Biochemist: The target is the Phage Tail Collar Domain from the Terrabacteria group: MDPLLGDLELFPYGFAPAHWMECAGQILGISQNQALYSLIGTTFGGNGTTTFMLPNIPEDKCPYGMRYYICIQGMYPSRN

The starting nanobody, numbered sequentially rather than by an antibody scheme, is: QVQLQESGGGLVQAGGSLRLSCAASGTTISKNLTGWYRQAPGKEREFVATINGFGIISYADSVKGRFTISRDNAKNTVYLQMNSLKPEDTAVYYCAVLDVLRGGTFYWGQGTQVTVSS

Folding the sequences together gives this model.
Amino acid sequence: MDPLLGDLELFPYGFAPAHWMECAGQILGISQNQALYSLIGTTFGGNGTTTFMLPNIPEDKCPYGMRYYICIQGMYPSRN
Amino acid sequence: QVQLQESGGGLVQAGGSLRLSCAASGTTISKNLTGWYRQAPGKEREFVATINGFGIISYADSVKGRFTISRDNAKNTVYLQMNSLKPEDTAVYYCAVLDVLRGGTFYWGQGTQVTVSS
């Protein structure tokens, strides 16, 4: 099953797998990430014109020393 | 061919209200991110409000609580209800659609002028 764009997952690896980014509040450009922006908008910050932000889920909110990651390249989710 | 046509702009006194409309063709607003941006003279275009294909709404902090975005899917139209208008809301307001089925490209309307006098 291919991941959906914007999926959140807990991974234990200590690194981001290909097509995923750690949920650490990074600032992303809208022009380079238009599909992800269409899903999450400025929910987690950014100026909404050129930038938006990923969720910031710090380690103390994650179980067992894992970290949350967000899928930045995947299938666009559809609503049934 | 995506086309966006704004309407509803005009001159209004501070504290007043306006309702902007954007009729879309060639794209389905209910399946895409749609919204409003504005540009005042001498300033960069700024985000105002968006609603995505799942109904998730975002507002710029400067308009939160005063502006409301909505849509009518049957008319393929998105609206911006602008209440408690201030002179700093004066700008050209642009409708935009980010059509993810067409490669994630932004499409823009021609703009409608909103002028708020003090």
């Amino acid at each position: 099953m291919d991941p959906l764009l914007g999926d959140l997952e807990l991974f234990p690896y200590g690194f981001a797998p290909a097509h995923w980014m750690e949920c650490a509040g990074q600032i992303l450009g809208i022009s380079q990430n238009q599909a992800l922006y269409s899903l999450i908008g400025t929910t987690f910050g950014g100026n909404g014109t050129t930038t938006f932000m990923l969720p910031n889920i710090p380690e103390d909110k994650c179980p067992y020393g894992m970290r949350y990651y967000i899928c930045i390249q995947g299938m666009y989710p559809s609503r049934n | 061919q995506v086309q966006l046509q704004e309407s509803g702009g005009g001159l209004v006194q501070a504290g007043g209200s306006l309702r902007l409309s954007c009729a879309a063709s060639g794209t389905t607003i209910s399946k895409n991110l749609t919204g409003w941006y504005r540009q005042a003279p001498g300033k960069e275009r700024e985000f105002v409000a968006t609603i995505n294909g799942f109904g998730i709404i975002s507002y710029a902090d400067s308009v939160k609580g005063r502006f409301t975005i909505s849509r009518d899917n049957a008319k393929n139209t998105v609206y911006l209800q602008m209440n408690s208008l201030k002179p700093e809301d004066t700008a050209v307001y642009y409708c935009a659609v980010l059509d993810v089925l067409r490669g994630g490209t932004f499409y823009w309307g021609q703009g409608t002028q909103v002028t708020v006098s003090s």

All structures and binding effects here are predicted by computation, not measured.

Might the nanobody with N52D, S58K and V100S be expected to bind more poorly?

Structural biologist: Yes, far poorer binding is expected, and no reliable pose emerges. In the parent, N52 in CDR2 hydrogen-bonds to the backbone of target S38 and L39, S58 grazes target G41 to T43, and V100 in CDR3 rests against target Y76. New charges or the loss of a nonpolar contact could each be responsible.

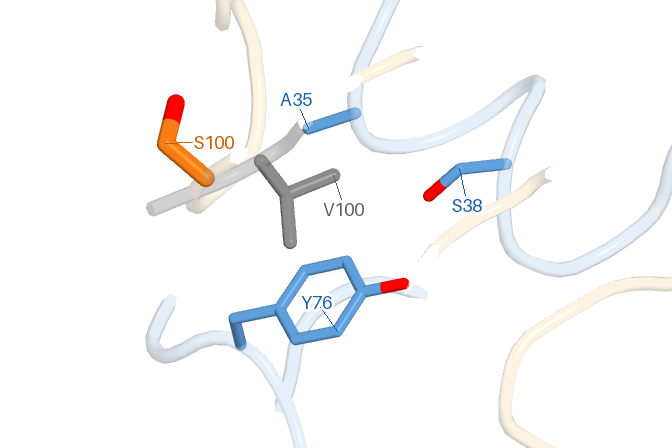
V100S overlaid on the parent's pose near target A35, S38 and Y76, with the old side chain gray, the new one orange and target residues blue. Here and below, any dashes link polar atoms that lie close in one sampled model; only those that persist from model to model count as bonds in the text.

Biochemist: Can a variant with T50S, G53D and L98G out-bind the parent in the predictions?

Structural biologist: No, it falls far short, with no dependable pose. T50 and G53 only brush target Y37 and R79, respectively, but L98 in CDR3 lies against target Q34 and S38. Glycine there plausibly leaves a gap and loosens the loop, though its effect isn't isolated.

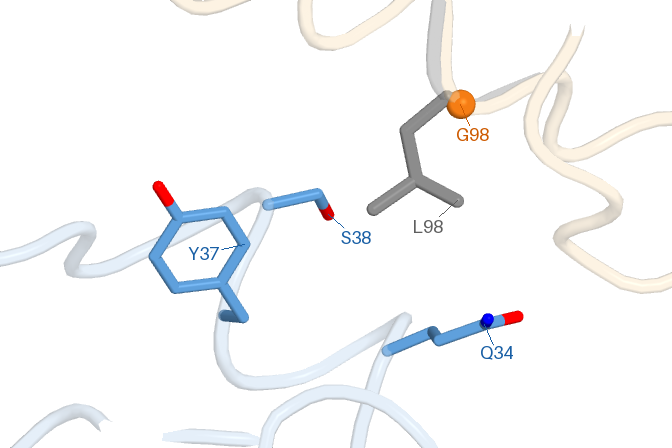
L98G overlaid on the parent's pose, beside target Q34, Y37 and S38.

Biochemist: Briefly, what is the expected effect of F54Y with V100L?

Structural biologist: Essentially none, so the parent stays. In CDR2, Y54 keeps phenylalanine's contacts with target L39 and R79, and trades packing against target P77 for a hydrogen bond to its backbone. L100 reaches target Q34 and A35 as well as Y76. These conservative substitutions seem tolerated together, but the extra contacts bring no gain.

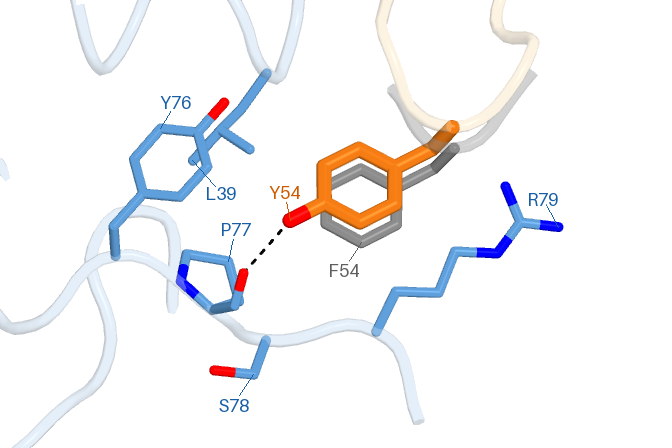
F54Y beside target L39 and Y76 to R79.

Biochemist: Would you expect S58N to loosen the nanobody's hold?

Structural biologist: No, it should tighten it, and this becomes the parent. Serine hardly reaches the target's G41 to T43 loop, whereas asparagine settles against target T42 and hydrogen-bonds to its backbone. The longer amide apparently bridges the gap, outweighing a lost hydrogen bond between the nanobody's framework Y37 and the backbone of target G48.

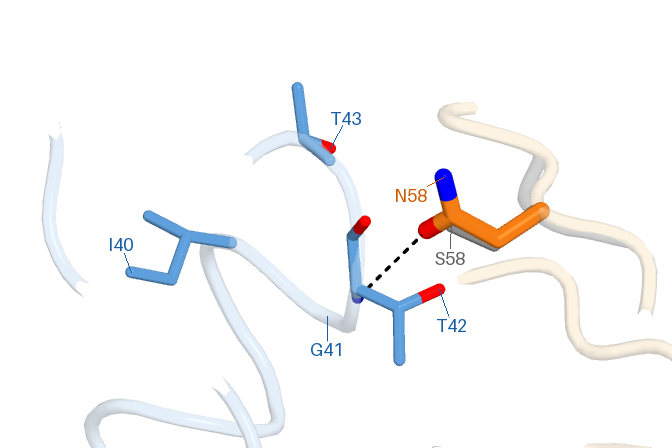
S58N beside target I40 to T43.

Biochemist: True or false: relative to the new parent, T50Q, F54Y, L98I and G104P would favor binding.

Structural biologist: False; they are predicted to disfavor it strongly, leaving no trustworthy pose. G104 in CDR3 makes a backbone hydrogen bond to target Q34, which proline, rigid and lacking an amide hydrogen, might disrupt. F54Y looks tolerable in round three, but a larger residue at 50 or altered branching at 98 could also hurt.

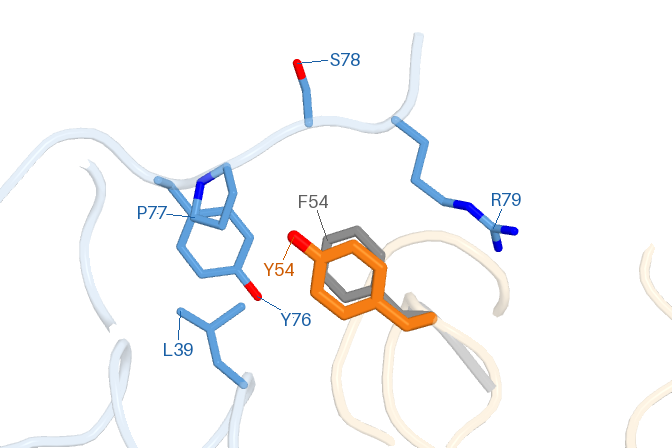
F54Y overlaid on the parent's pose, beside target L39 and Y76 to R79.

Biochemist: Can you tell me whether I56R with G104D improves or worsens predicted binding?

Structural biologist: It worsens it greatly. In the parent, I56 in CDR2 skims target T43, and the G104 backbone bonds to target Q34. Both positions become charged, but with no credible pose for the variant, the contacts don't explain the loss.

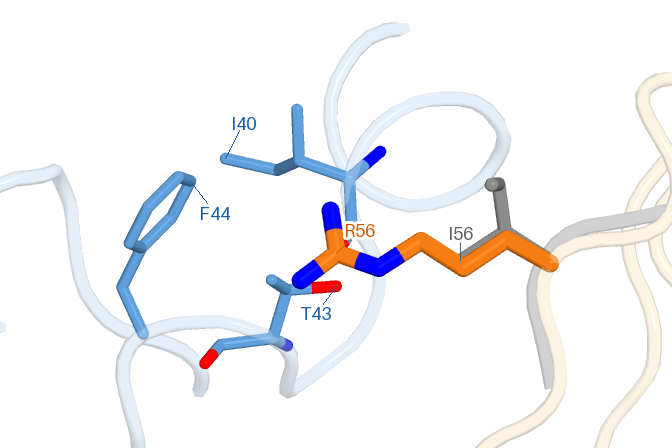
I56R overlaid on the parent's pose, near target I40, T43 and F44.

Biochemist: Might the N52L and G53V variant be expected to bind more poorly?

Structural biologist: No; it should bind better, and both substitutions carry forward. L52 gives up asparagine's hydrogen bonds to lie against target I40 and G41. V53 nestles against target S38 and Y76, which glycine doesn't reach, and forms a backbone-to-backbone hydrogen bond with that serine. The nanobody's F54 also picks up target S78. Together, these changes suggest a patch that rewards well-fitted nonpolar side chains.

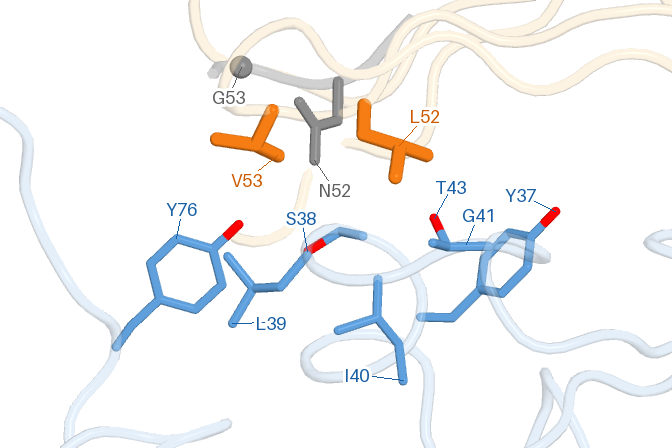
N52L and G53V beside target Y37 to G41, T43 and Y76.

Biochemist: Can I57L, L101K, G104D and F106W together out-bind that parent in the model?

Structural biologist: Yes, they can, making a new parent. In CDR3, W106 trades phenylalanine's contact with target I30 for packing against target Y37 and a hydrogen bond to target Q34, something its indole NH allows. D104 keeps the backbone bond to Q34 and adds side-chain packing. Positions 57 and 101 have no lasting contact before or after. A better grip around Q34 is plausible, and G104D evidently can belong to a gain despite round six.

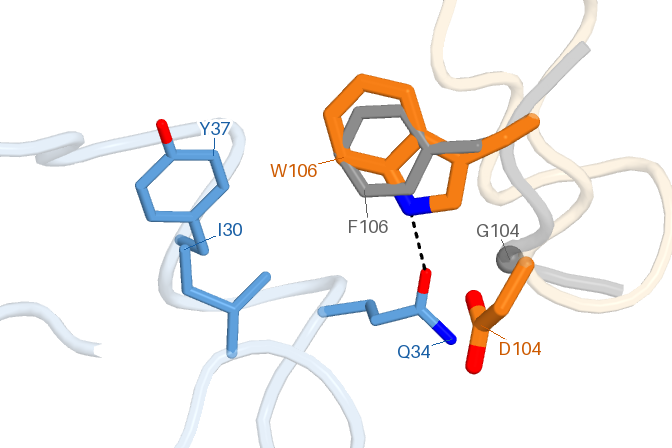
F106W and G104D beside target I30, Q34 and Y37.

Biochemist: What is the expected effect of F54N, L98R, V100N and W106F?

Structural biologist: They should sharply diminish binding, and no convincing pose is found. F54 covers target L39 and P77 to R79, L98 touches target Q34, and V100 meets target A35 and Y76. All three turn polar while tryptophan's hydrogen bond donor disappears, which probably strips away too much of the interface.

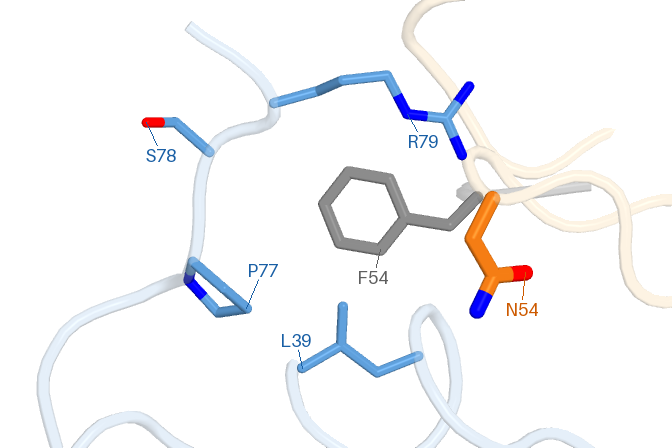
F54N overlaid on the parent's pose, beside target L39 and P77 to R79.

Biochemist: Would you expect K31N to loosen the hold?

Structural biologist: No, the predicted hold is about the same, and the parent stays. K31 in CDR1 has no persistent contact, and asparagine merely grazes target R79. The position seems too peripheral for this change to matter.

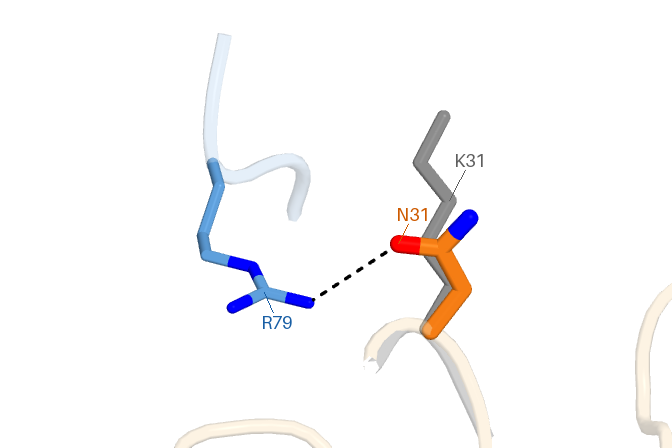
K31N near target R79.

Biochemist: True or false: I56R, R102L and G103S would favor binding.

Structural biologist: True, by prediction, and all three are kept. R56 lies against target T43, which isoleucine only skims. Positions 102 and 103 remain without steady contacts, yet their neighbors change: V100 adds target Q34 and S38, and K101 reaches target Y76, while D104 loses its packing against Q34. CDR3 may be settling differently, so arginine can't take sole credit. With I56R and G104D both now present, round six's loss seems to depend on the surrounding sequence.

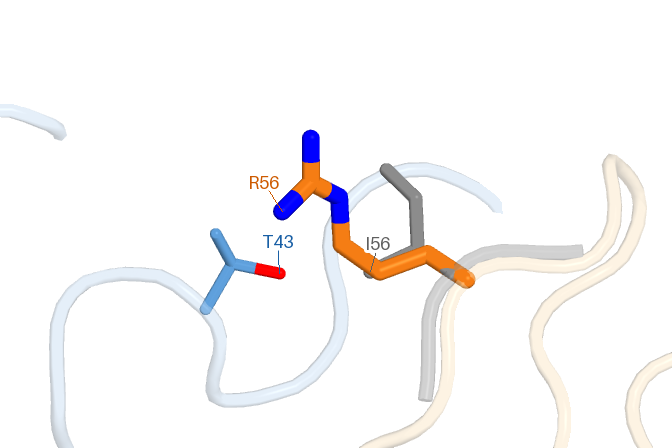
I56R beside target T43.

Biochemist: Do V53H, N58S and V100M improve or worsen predicted binding?

Structural biologist: They worsen it considerably, and the pose becomes uncertain. Serine undoes round four's gain at a position that now hydrogen-bonds to both target T42 and T43. Histidine and methionine may also crowd the two valine sites, each of which touches target S38 and Y76.

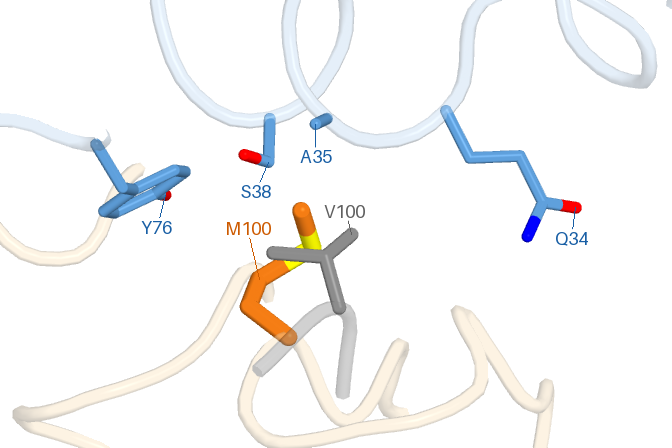
V100M overlaid on the parent's pose, beside target Q34, A35, S38 and Y76.

Biochemist: Might the L33F and L98Y variant be expected to bind more poorly?

Structural biologist: Yes, much poorer binding is expected. F33 in CDR1 keeps leucine's contacts with target Y37 and S38. Y98 spreads from target Q34 onto A35 and S38, but the nanobody's V100 loses those same three residues. The larger ring appears to displace its neighbor, although L33F may contribute.

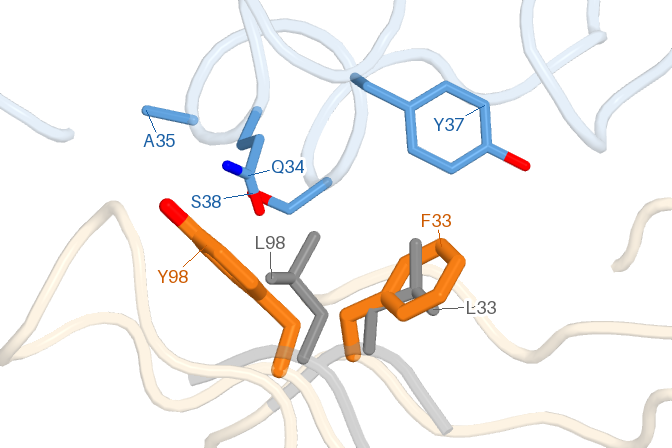
L98Y and L33F beside target Q34, A35, Y37 and S38.

Biochemist: Can K31N, F54Y, N58E and W106F out-bind the parent in the predictions?

Structural biologist: No, they fall well short, even though E58 makes additional hydrogen bonds with target T42 and T43. Y54 retains only target L39, losing P77 to R79, and F106 cannot bond to target Q34 as tryptophan does. V53 and V100 also shed contacts, while N31 makes none. Lost packing may outweigh the polar gains, especially since burying glutamate costs desolvation energy.

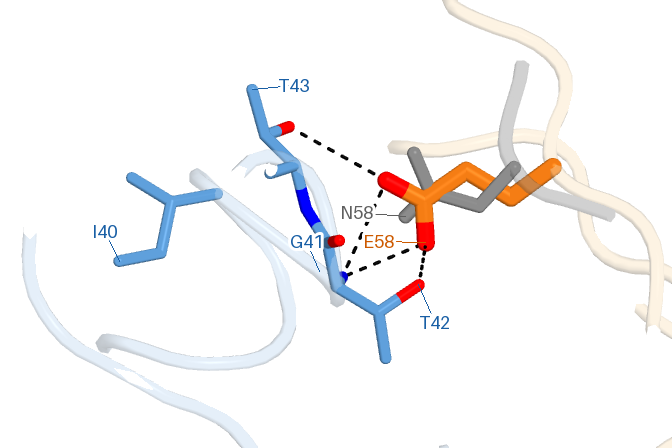
N58E beside target I40 to T43.

Biochemist: What is the expected effect of R56I, V100T and D104E?

Structural biologist: They should diminish binding. I56 again only skims target T43. T100, similar to valine in shape but more polar, keeps target Y76 and loses Q34, A35 and S38. E104 retains the backbone bond to target Q34 but not aspartate's side-chain bond, and K101 leaves Y76. Several small losses probably add up.

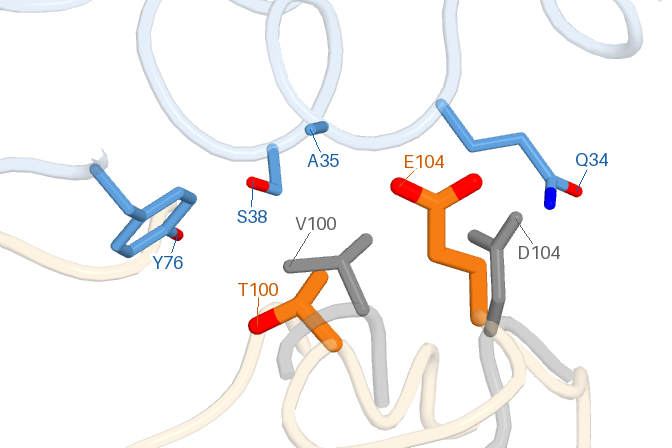
V100T and D104E beside target Q34, A35, S38 and Y76.

Biochemist: Would you expect L33T, L52I, N58L and L98I to loosen the hold?

Structural biologist: Yes, it should loosen markedly, and the pose shifts. T33 and I52 make only glancing contacts, I98 loses target Q34, and L58 cannot replace asparagine's hydrogen bonds to target T42 and T43. V53 also comes away from target S38. All three parental leucines become beta-branched, so shape may matter alongside hydrophobicity.

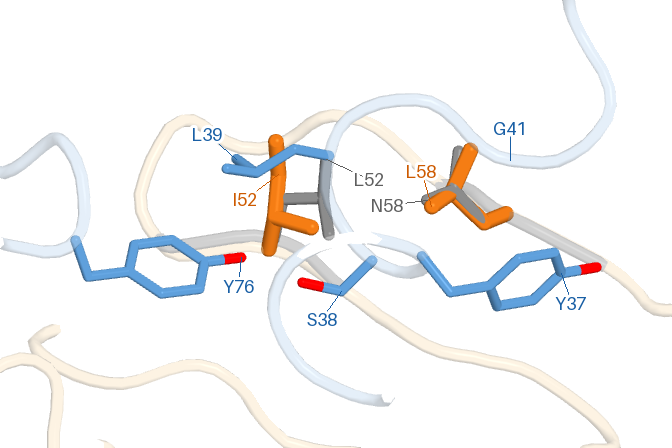
N58L and L52I, with the parent overlaid on the new pose, near target Y37 to L39, G41 and Y76.

Biochemist: True or false: L52I with V53S would favor binding.

Structural biologist: False; the pair is predicted to disfavor it heavily. I52 meets target L39 and I40 instead of I40 and G41. S53 keeps the backbone bond and swaps valine's packing for hydrogen bonds to target S38 and Y76. In CDR3, V100, K101 and D104 each lose a contact. The new hydrogen bonds seem a poor exchange for the nonpolar fit.

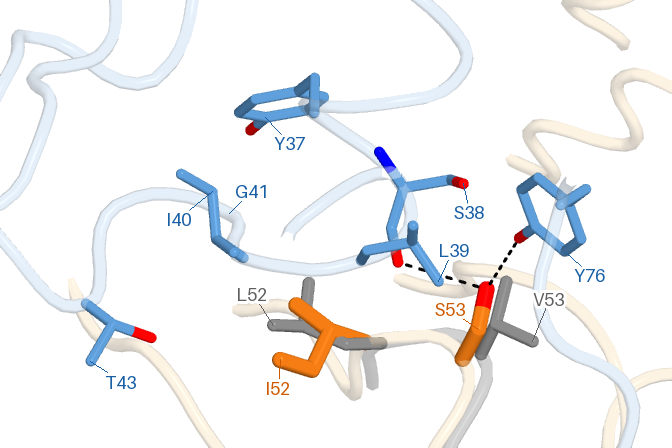
L52I and V53S beside target Y37 to G41, T43 and Y76.

Biochemist: Do S30E, L52P, N58H and L98S improve or worsen predicted binding?

Structural biologist: They worsen it severely, with no reliable pose. S30 in CDR1 has no regular contact, but the other substitutions replace L52 against target I40 and G41, N58 against target T42 and T43, and L98 against target Q34. Disturbing three contact sites, with proline also constraining CDR2, is the likely cause.

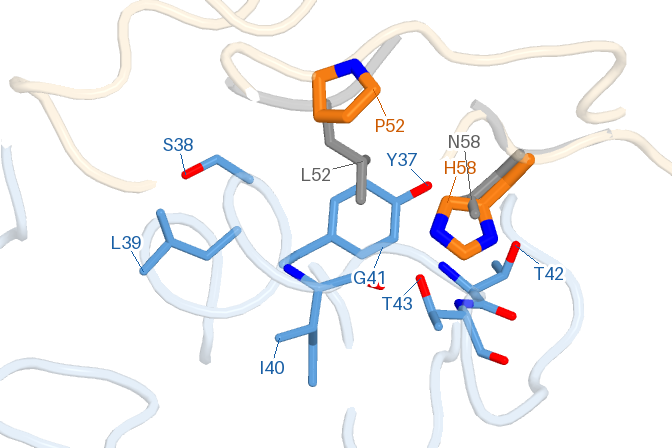
N58H and L52P overlaid on the parent's pose, beside target Y37 to T43.

Biochemist: Which design comes out best overall?

Structural biologist: The parent from round eleven, which has a confidently modelled interface and is predicted to bind far better than the start. It carries N52L, G53V, I56R, I57L, S58N, L101K, R102L, G103S, G104D and F106W.

Its sequence is: QVQLQESGGGLVQAGGSLRLSCAASGTTISKNLTGWYRQAPGKEREFVATILVFGRLNYADSVKGRFTISRDNAKNTVYLQMNSLKPEDTAVYYCAVLDVKLSDTWYWGQGTQVTVSS

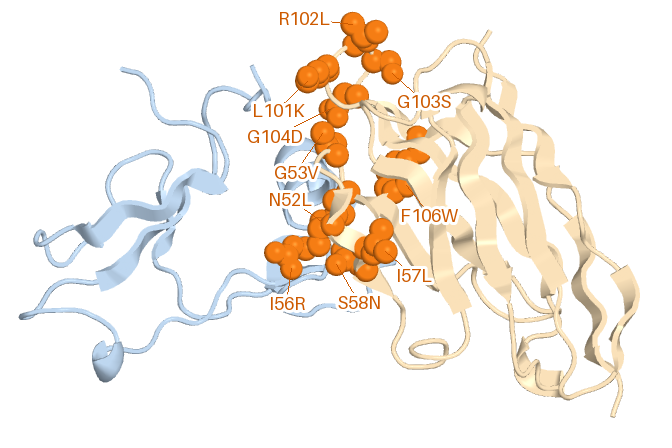
The final complex, with the target pale blue, the nanobody pale orange and side chains that differ from the start as orange spheres.

Biochemist: So what does this target want from a binder?

Structural biologist: The predictions favor closely fitted nonpolar side chains over the target's helical Q34 to I40 stretch and nearby Y76 to R79 loop: leucine at nanobody positions 33, 52 and 98, valine at 53 and 100, and an aromatic ring at 54. Around these, they favor asparagine at 58 for target T42 and T43, arginine at 56 against T43, and aspartate at 104 and tryptophan at 106 to hydrogen-bond with target Q34. The nanobody's K101 adds contact with target Y76, and its framework F47, never varied, meets target G48 and T49.

They argue against making the nonpolar positions polar, putting much bulkier residues there, changing the leucines' branching, or adding hydrogen bonds at the expense of packing. Only S58N is isolated as a predicted gain, so the other preferences are inferences from combinations, and they can depend on the surrounding sequence.